Interviewer: A tryptophan sits on a helix at this site, beside a methionine, with histidines and charged residues nearby. The target is a bacterial DinB family protein: MADPLLETWQINARVVLYVLDAVDEAVFSLPAAAKGRSAPQMFAHIHDVRVMWLASGKALPDGIAKLGKQDRYDRETLRAALESSGQGIETMVASALETGKRVPGFKPHTPAFVGYLISHEGYHLGEIGVALREAGFPLDRKTAFGMWEWGVR

The starting minibinder is: SEEEKIERLKSLIRRLLEKYGDDDGFDPHDANMMIMVAEENPDAAKEILEFLAEFFPDDDEVQELREIFDN

Backbone model:
């Protein structure tokens, strides 16, 4: 039986991938935003923040590294990064639960850390939706609804 | 001192948020995360500073603090 907190993180990680998979392929060929972040840059940022927490917790697996700020990313690179960093966070959270210790650098406790990360990623998913609409490639209605169907993602 | 370096880093993060805002993808949530990590895990402070240098490679305050951390 899976721990409900770990399942909650796993669902969030899959929701991010679900949204990424729904982005129109043309978006990945668009020029970088003059200010702020493009939708692909926001996905990369989600991953890079996970990497920062993993590094701070001394839990960063070999082979997982920041993507950094780039003008363009392809979907496959973002997907692989998000998959791997999502698993990294899952492993770090599982260890924190097993040992009874906080994720290093975060107060008050591990459930709050998971909620904090989910809140951060949800914030950027909202910005992704706006950026996609402004670029002329809005998420379709199926995806906009489906990202909230946490029971099936 | 170590404590002084951390306080300077936290102050720098706040100034960068005021100075640049969201223009380079540096927002209040990211700034708060970095401050929390620096405060609770001084070993991560240099990593945070290097991350800031990637966002603001030409910022004089960032470069000055990097030199201080390297001493």
């Amino acid at each position: 039986m899976a721990d409900p907190l770990l399942e909650t993180w796993q669902i969030n990680a899959r929701v991010v991938l679900y949204v990424l998979d729904a982005v129109d392929e043309a978006v990945f060929s668009l020029p970088a935003a003059a200010k702020g972040r493009s939708a692909p840059q926001m996905f990369a940022h989600i991953h890079d923040v996970r990497v920062m927490w993993l590094a701070s917790g001394k839990a960063l697996p070999d082979g997982i590294a920041k993507l950094g700020k780039q003008d363009r990313y392809d979907r496959e690179t973002l997907r692989a990064a998000l998959e791997s960093s999502g698993q990294g966070i899952e492993t770090m959270v599982a260890s924190a639960l097993e040992t009874g210790k906080r994720v290093p650098g975060f107060k008050p406790h591990t459930p709050a850390f998971v909620g904090y990360l989910i809140s951060h990623e949800g914030y950027h998913l909202g910005e992704i939706g706006v950026a996609l609409r402004e670029a002329g490639f809005p998420l379709d209605r199926k995806t906009a609804f489906g990202m909230w169907e946490w029971g099936v993602r | 001192s170590e404590e002084e370096k951390i306080e300077r880093l936290k102050s720098l993060i706040r100034r960068l948020l005021e100075k640049y805002g969201d223009d380079d993808g540096f927002d209040p949530h990211d700034a708060n995360m970095m401050i929390m990590v620096a405060e609770e895990n001084p070993d991560a402070a240099k990593e945070i500073l290097e991350f800031l240098a990637e966002f603001f490679p030409d910022d004089d305050e960032v470069q000055e603090l990097r030199e201080i951390f390297d001493n």

Designer: Every structure and binding effect we discuss is computed, and none is measured. Each variant changes the best binder so far, which we call the reference.

Interviewer: The binder's Met36, in helix 2, rests against the target's Phe106. Is binding enhanced by glutamate in place of Met36?

Designer: No, predicted binding is diminished, so methionine stays. No reliable pose emerges, but a charge probably suits that aromatic neighbour poorly.

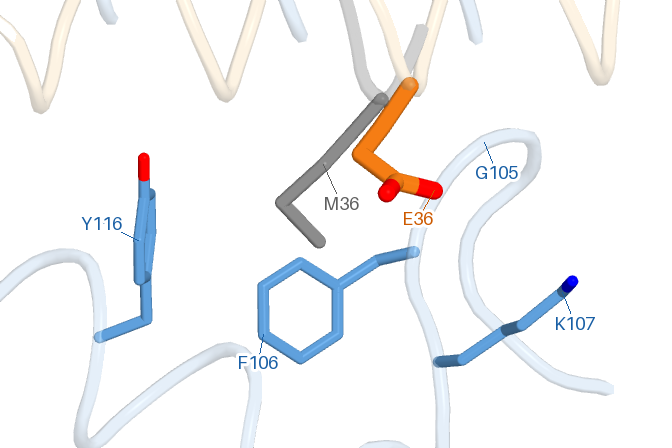
Glutamate in place of Met36 near target Phe106 and Tyr116, with the old side chain gray, the new one orange and target residues blue. The close-ups each come from a single predicted structure, whose polar contacts are dashed; the description keeps to bonds found in a majority of the models.

Interviewer: In binder helix 3, Glu47 has no steady contact and Phe55 grazes target Arg37. Do isoleucine in place of Glu47 and glutamate in place of Phe55 improve complementarity?

Designer: Yes, predicted binding improves, and this becomes the reference. Ile47 meets target Ala55, while Glu55 finds no lasting partner. Binder His29 takes over from Asn32 in hydrogen bonding to target Tyr116, and binder Asp23 loses its backbone bond to target Gly36. The added nonpolar contact may help, though neither change is isolated.

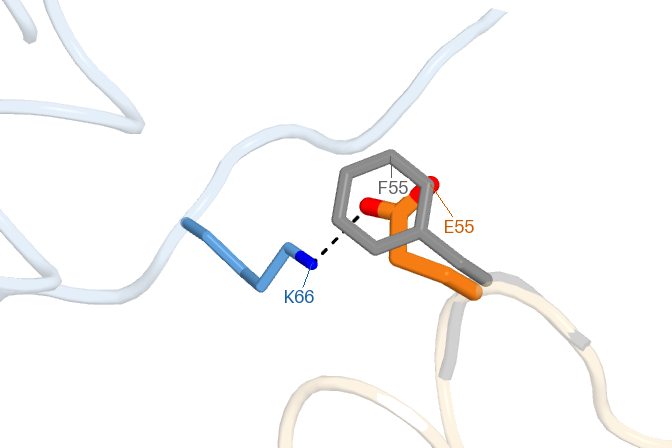
Glutamate in place of Phe55 near target Lys66, with the old binder laid onto the new pose.

Interviewer: I need a binder at least as good as the reference. Its Met33, in helix 2, lies against target Val49, Met52 and Trp53, and its Glu54 brushes target Lys66. Does histidine in place of Met33, with lysine in place of Glu54, clear that bar?

Designer: No, it is predicted to fall far short, with no dependable pose. Histidine may be too polar for that patch, and the lysines may repel each other.

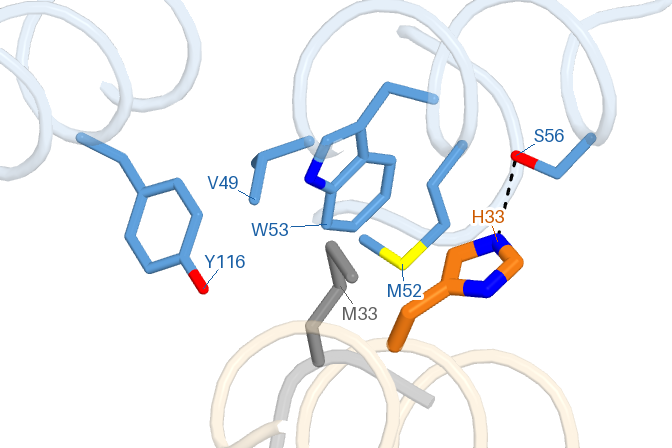
Histidine in place of Met33, with target Val49, Met52 and Trp53.

Interviewer: In binder helix 2, Asn32 and Met34 skim target Tyr116 and Met52 respectively. Met36 touches target Trp53 and Phe106, and Glu40 pairs with target Lys107. Is binding enhanced by valine in place of Asn32, glycine in place of Met34, glutamate in place of Met36 and phenylalanine in place of Glu40?

Designer: No, it is predicted to be greatly diminished, and the placement is uncertain. Glu36 is already unfavorable alone. Glycine may also loosen the helix, and phenylalanine cannot form a salt bridge.

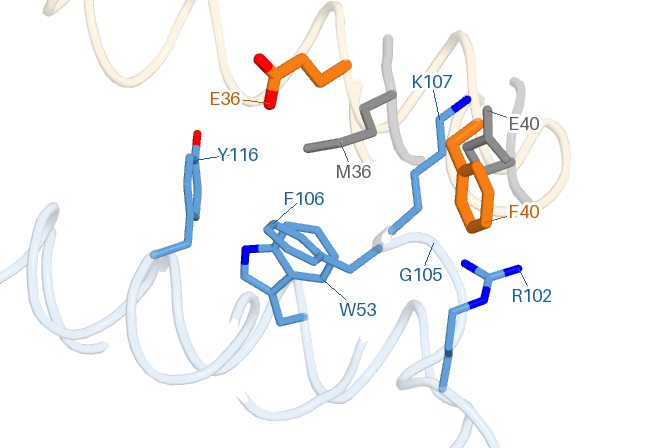
Phenylalanine in place of Glu40 and glutamate in place of Met36, with target Trp53, Phe106 and Lys107.

Interviewer: The binder's loop residue Gly25 hydrogen bonds through its backbone to target Arg37. Its Val37 touches target Trp53, its Ala44 target Ser56, and its Phe51 target Val51, Met52 and Lys66. Does complementarity improve with serine in place of both Gly25 and Ala44, alanine in place of Val37 and leucine in place of Phe51?

Designer: No, modelled binding worsens, without a trustworthy pose. Smaller side chains at binder positions 37 and 51 may leave gaps.

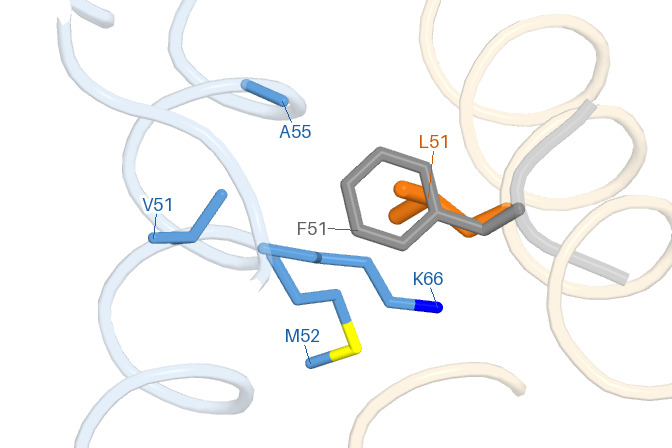
Leucine in place of Phe51, with target Val51, Met52 and Lys66.

Interviewer: Binder Met33 covers the patch around target Trp53, and Ile47 touches target Ala55. Does leucine in place of Met33, with tyrosine in place of Ile47, at least match the reference?

Designer: No, it falls far short in the prediction, and its contacts are unclear. Branched leucine may fit less well than flexible methionine, or tyrosine may be too bulky.

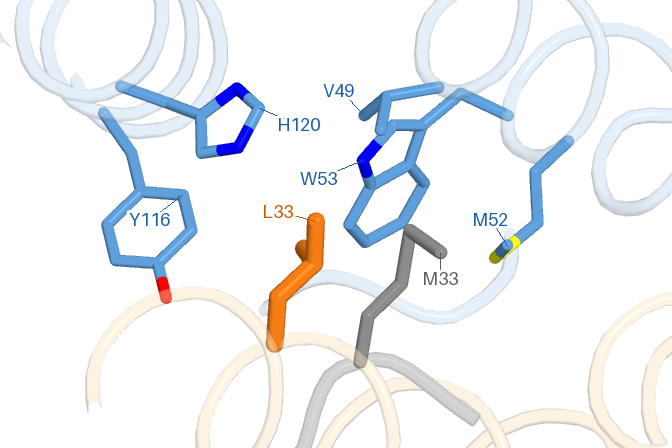
Leucine in place of Met33, with target Val49, Met52 and Trp53.

Interviewer: The binder's loop residue Asp27 grazes target Arg37 and His124, while Phe51, in helix 3, leans on target Met52 and its neighbours. Is binding enhanced by methionine in place of Asp27 and isoleucine in place of Phe51?

Designer: No, expected binding drops sharply, with no reliable pose. Losing either the aromatic ring or an acid near the arginine could be responsible.

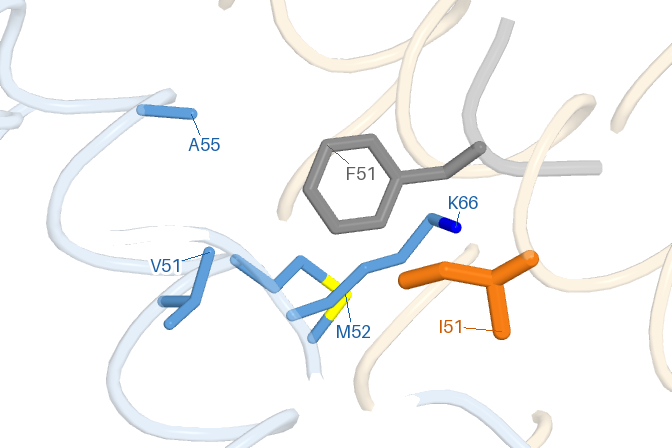
Isoleucine in place of Phe51, with target Val51, Met52 and Lys66.

Interviewer: Binder Val37, in helix 2, contacts target Trp53. Does methionine in place of Val37 improve complementarity?

Designer: Yes, predicted binding improves greatly, making this the reference. Met37 keeps that contact and also reaches target Met52 and Ser56, so its longer, flexible chain probably fills space valine cannot. Elsewhere, binder Asp23 regains its bond to target Gly36, and His29 loses its bond to target Tyr116.

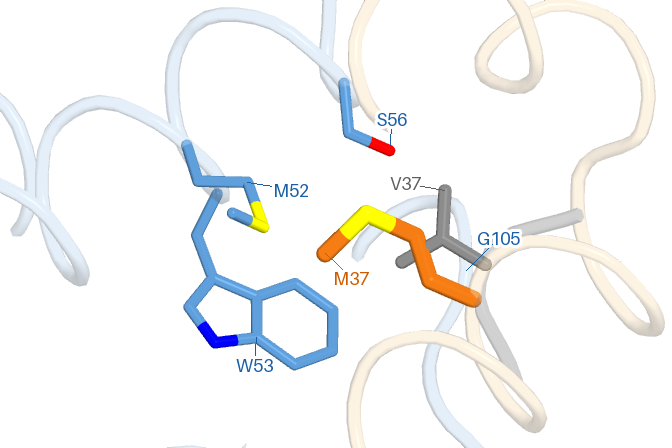
Methionine in place of Val37, with target Met52, Trp53 and Ser56.

Interviewer: Binder Asp30, in helix 2, forms a salt bridge with target Arg37 and hydrogen bonds to target His45 and His120. Ala44, in helix 3, touches target Ser56. Does leucine in place of both Asp30 and Ala44 meet the reference's standard?

Designer: No, it is computed to fall far below, with no convincing pose. Leucine cannot replace aspartate's polar bonds, and it may crowd the serine.

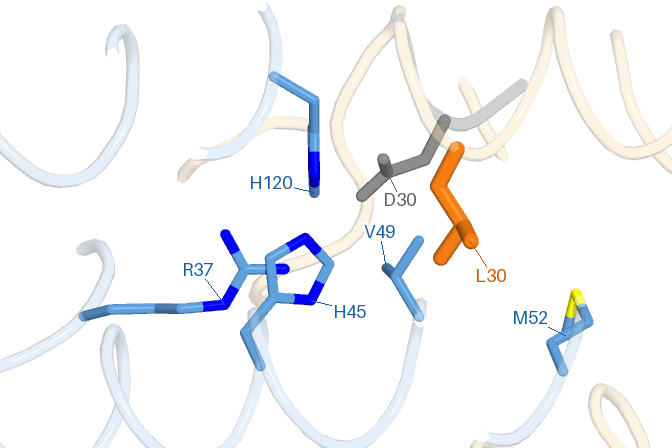
Leucine in place of Asp30, with target Arg37, His45 and His120.

Interviewer: Besides those contacts of Asp30 and Ala44, binder Met33 touches target Val49 and Trp53, and Glu40 pairs with target Arg102 and Lys107. Is binding enhanced by arginine in place of Asp30, glutamine in place of both Met33 and Ala44, and aspartate in place of Glu40?

Designer: No, predicted binding is greatly diminished, and the pose is unresolved. Charge reversal near target Arg37, weaker nonpolar packing and a shorter acid are all plausible causes.

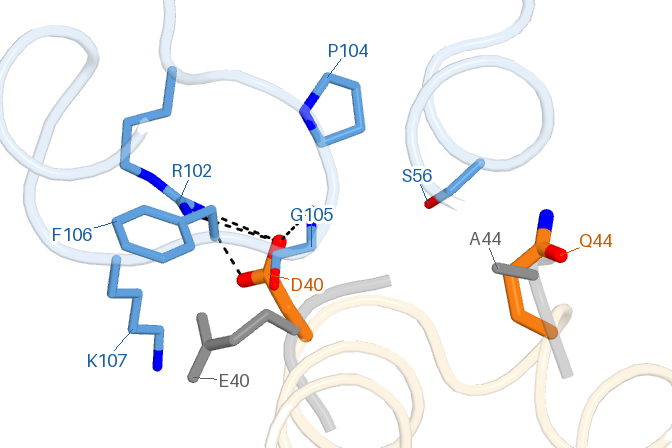
Aspartate in place of Glu40 and glutamine in place of Ala44, with target Ser56, Arg102 and Lys107.

Interviewer: Binder Gly25 now has no steady partner, Asp27 skims target Tyr123 and His124, His29 rests on target Tyr116 and His120, and Glu54 pairs with target Lys66. Does the fit improve with aspartate in place of both Gly25 and Glu54, glutamate in place of Asp27 and isoleucine in place of His29?

Designer: Yes, modelled binding improves, and this becomes the reference. Asp25 hydrogen bonds to the backbone of target Gly36. Glu27 bonds to target Tyr123 and, like binder Glu55, forms a salt bridge with target Arg37, though it sits near the like charge of target Glu127. Ile29 lies against target His120 and Tyr123, and Asp54 keeps the lysine pairing. The richer polar network may explain the gain, but no single change can take the credit.

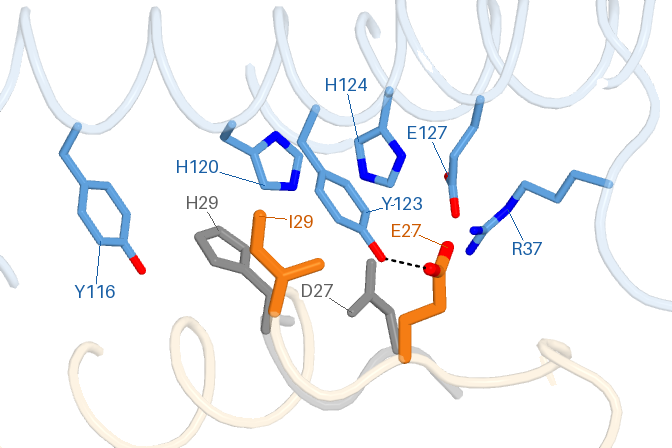
Isoleucine in place of His29 and glutamate in place of Asp27, with target Arg37, His120 and Tyr123.

Interviewer: In binder helix 3, Glu50 brushes target Lys66, and Phe51 contacts target Asp48 and Met52. Is a variant with aspartate in place of Glu50 and tyrosine in place of Phe51 at least as good?

Designer: Yes, it is predicted to roughly match the reference, which stays. Tyr51 keeps target Met52 and hydrogen bonds to target His45, while Asp50 makes a backbone bond to the lysine. Binder Glu55 loses its salt bridge, so gains and losses may cancel.

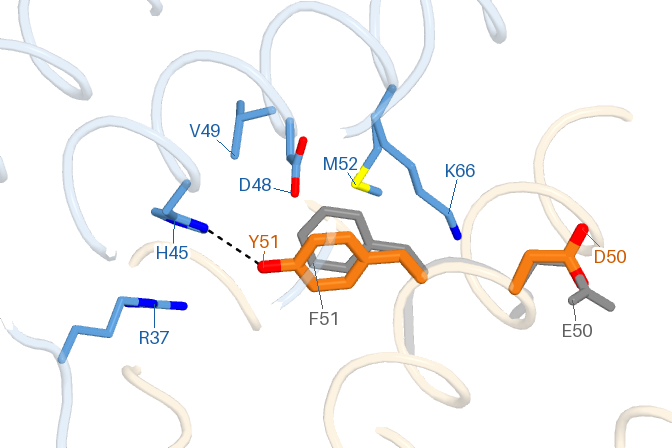
Tyrosine in place of Phe51 and aspartate in place of Glu50, with target His45, Met52 and Lys66.

Interviewer: Binder Met37 spans target Met52, Trp53 and Ser56. Is binding enhanced by phenylalanine in place of Met37?

Designer: No, it is predicted to be greatly diminished. The ring touches the same residues, but binder Met34 leaves target Met52, and binder Asn41 loses target Pro104 and its bond to the Ser56 backbone. A rigid ring may push neighbouring contacts apart.

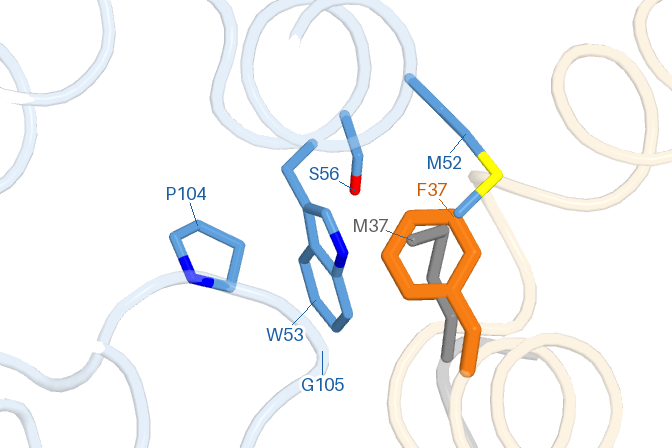
Phenylalanine in place of Met37, with target Met52, Trp53 and Ser56.

Interviewer: The binder's loop residue Asp23 holds target Lys35 and Gly36, and Met33 covers target Val49, Met52, Trp53 and Tyr116. Glu40 has its salt bridges, and Ile47 meets target Ala55. Do proline in place of Asp23, phenylalanine in place of Met33, glutamine in place of Glu40 and alanine in place of Ile47 improve complementarity?

Designer: No, computed binding is far worse. Pro23 and Ala47 make no steady contact, although binder Asp24 takes over the loop's partners. Phe33 misses target Met52 and Trp53, and Gln40 lacks the salt bridges. Several losses probably add up.

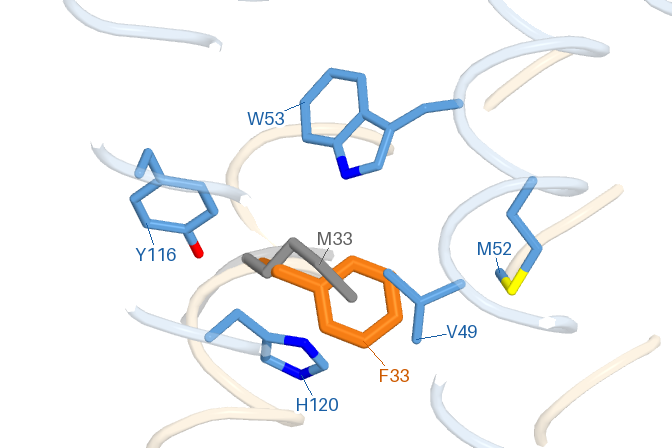
Phenylalanine in place of Met33, with target Val49, Trp53 and Tyr116.

Interviewer: Binder Ile29 touches target His120 and Tyr123, the loop residue Asn41 hydrogen bonds to target Ser56, and Glu40 and Asp54 make their salt bridges. Does the reference have an equal in a variant with leucine in place of Ile29, tryptophan in place of Glu40, isoleucine in place of Asn41 and glutamate in place of Asp54?

Designer: No, it is expected to fall short. Leu29 and Glu54 keep their partners. Trp40 lies against target Phe106 and Lys107, and Ile41 against target Trp53, Ser56 and Pro104, but that packing apparently fails to repay the lost polar bonds.

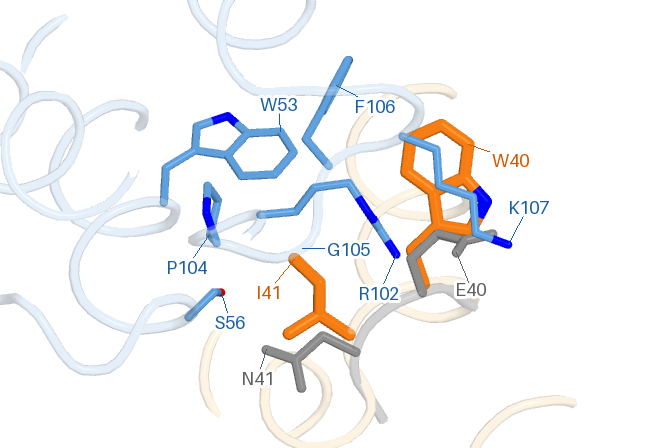
Tryptophan in place of Glu40 and isoleucine in place of Asn41, with target Ser56, Phe106 and Lys107.

Interviewer: Binder Asp60, in helix 4, has no steady target contact. Is binding enhanced by glutamate in place of Asp60?

Designer: No, predicted binding is essentially unaltered, and the reference stays. Glu60 keeps the charge and also lacks a partner, which probably explains it.

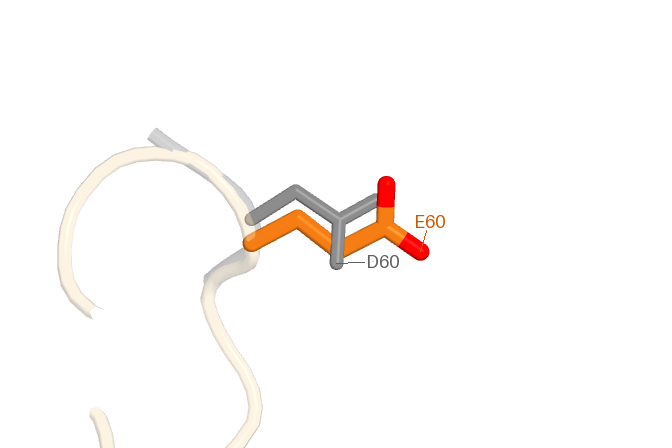
Glutamate in place of Asp60, with no target residue close enough to draw.

Interviewer: Binder Ile6, in helix 1, makes no lasting target contact, while Glu40 pairs with target Arg102 and Lys107. Do threonine in place of Ile6 and serine in place of Glu40 improve complementarity?

Designer: No, modelled binding worsens. Ser40 touches only target Gly105, and binder Met37 and Ala44 lose target Ser56. The missing salt bridges are the likely cause, though threonine could also disturb the fold.

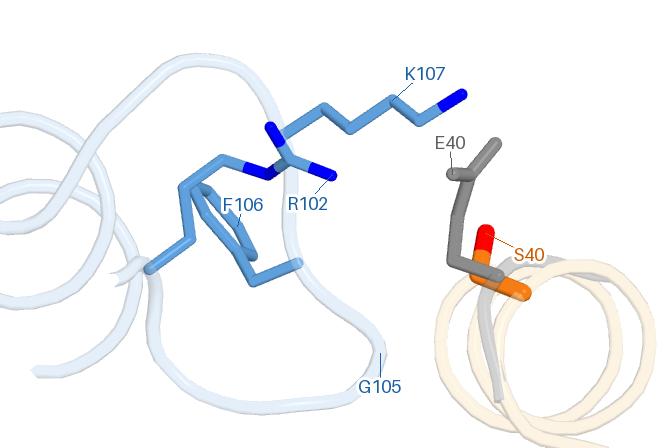
Serine in place of Glu40, with target Arg102, Gly105 and Lys107.

Interviewer: Which design comes out best overall?

Designer: The one carrying Asp25, Glu27, Ile29, Met37, Ile47, Asp54 and Glu55. It is predicted to bind far better than the start, with a confidently modelled interface: SEEEKIERLKSLIRRLLEKYGDDDDFEPIDANMMIMMAEENPDAAKIILEFLADEFPDDDEVQELREIFDN

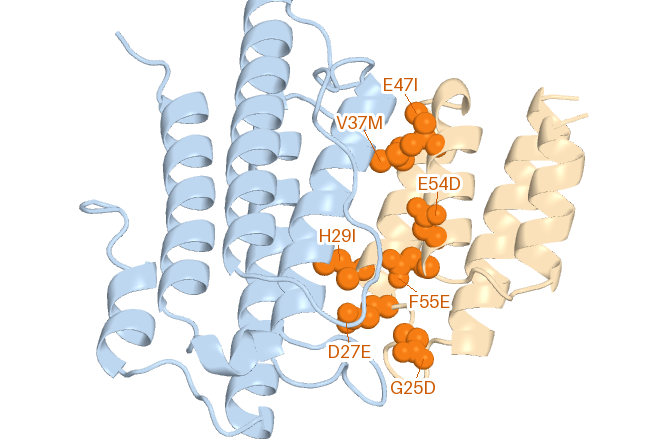
The final complex, with the target pale blue, the binder pale orange and side chains that differ from the start as orange spheres.

Interviewer: What does this target want from a binder?

Designer: The predictions favor flexible, nonpolar methionines at binder positions 33, 36 and 37, around target Trp53. The evidence is clearest at 37, where valine seems too short and phenylalanine too bulky or rigid.

The remaining preferences come from combined changes and are less certain. They include binder Asp30 facing the target's histidines, Glu40 reaching target Arg102 and Lys107, Asn41 bonding to target Ser56, and acids near target Arg37 and Lys66. Isoleucines at binder positions 29 and 47 and an aromatic ring at 51 complete the packing. The predictions argue against an acid at 36, polar or differently shaped replacements at 33, and giving up the acids at 30 and 40.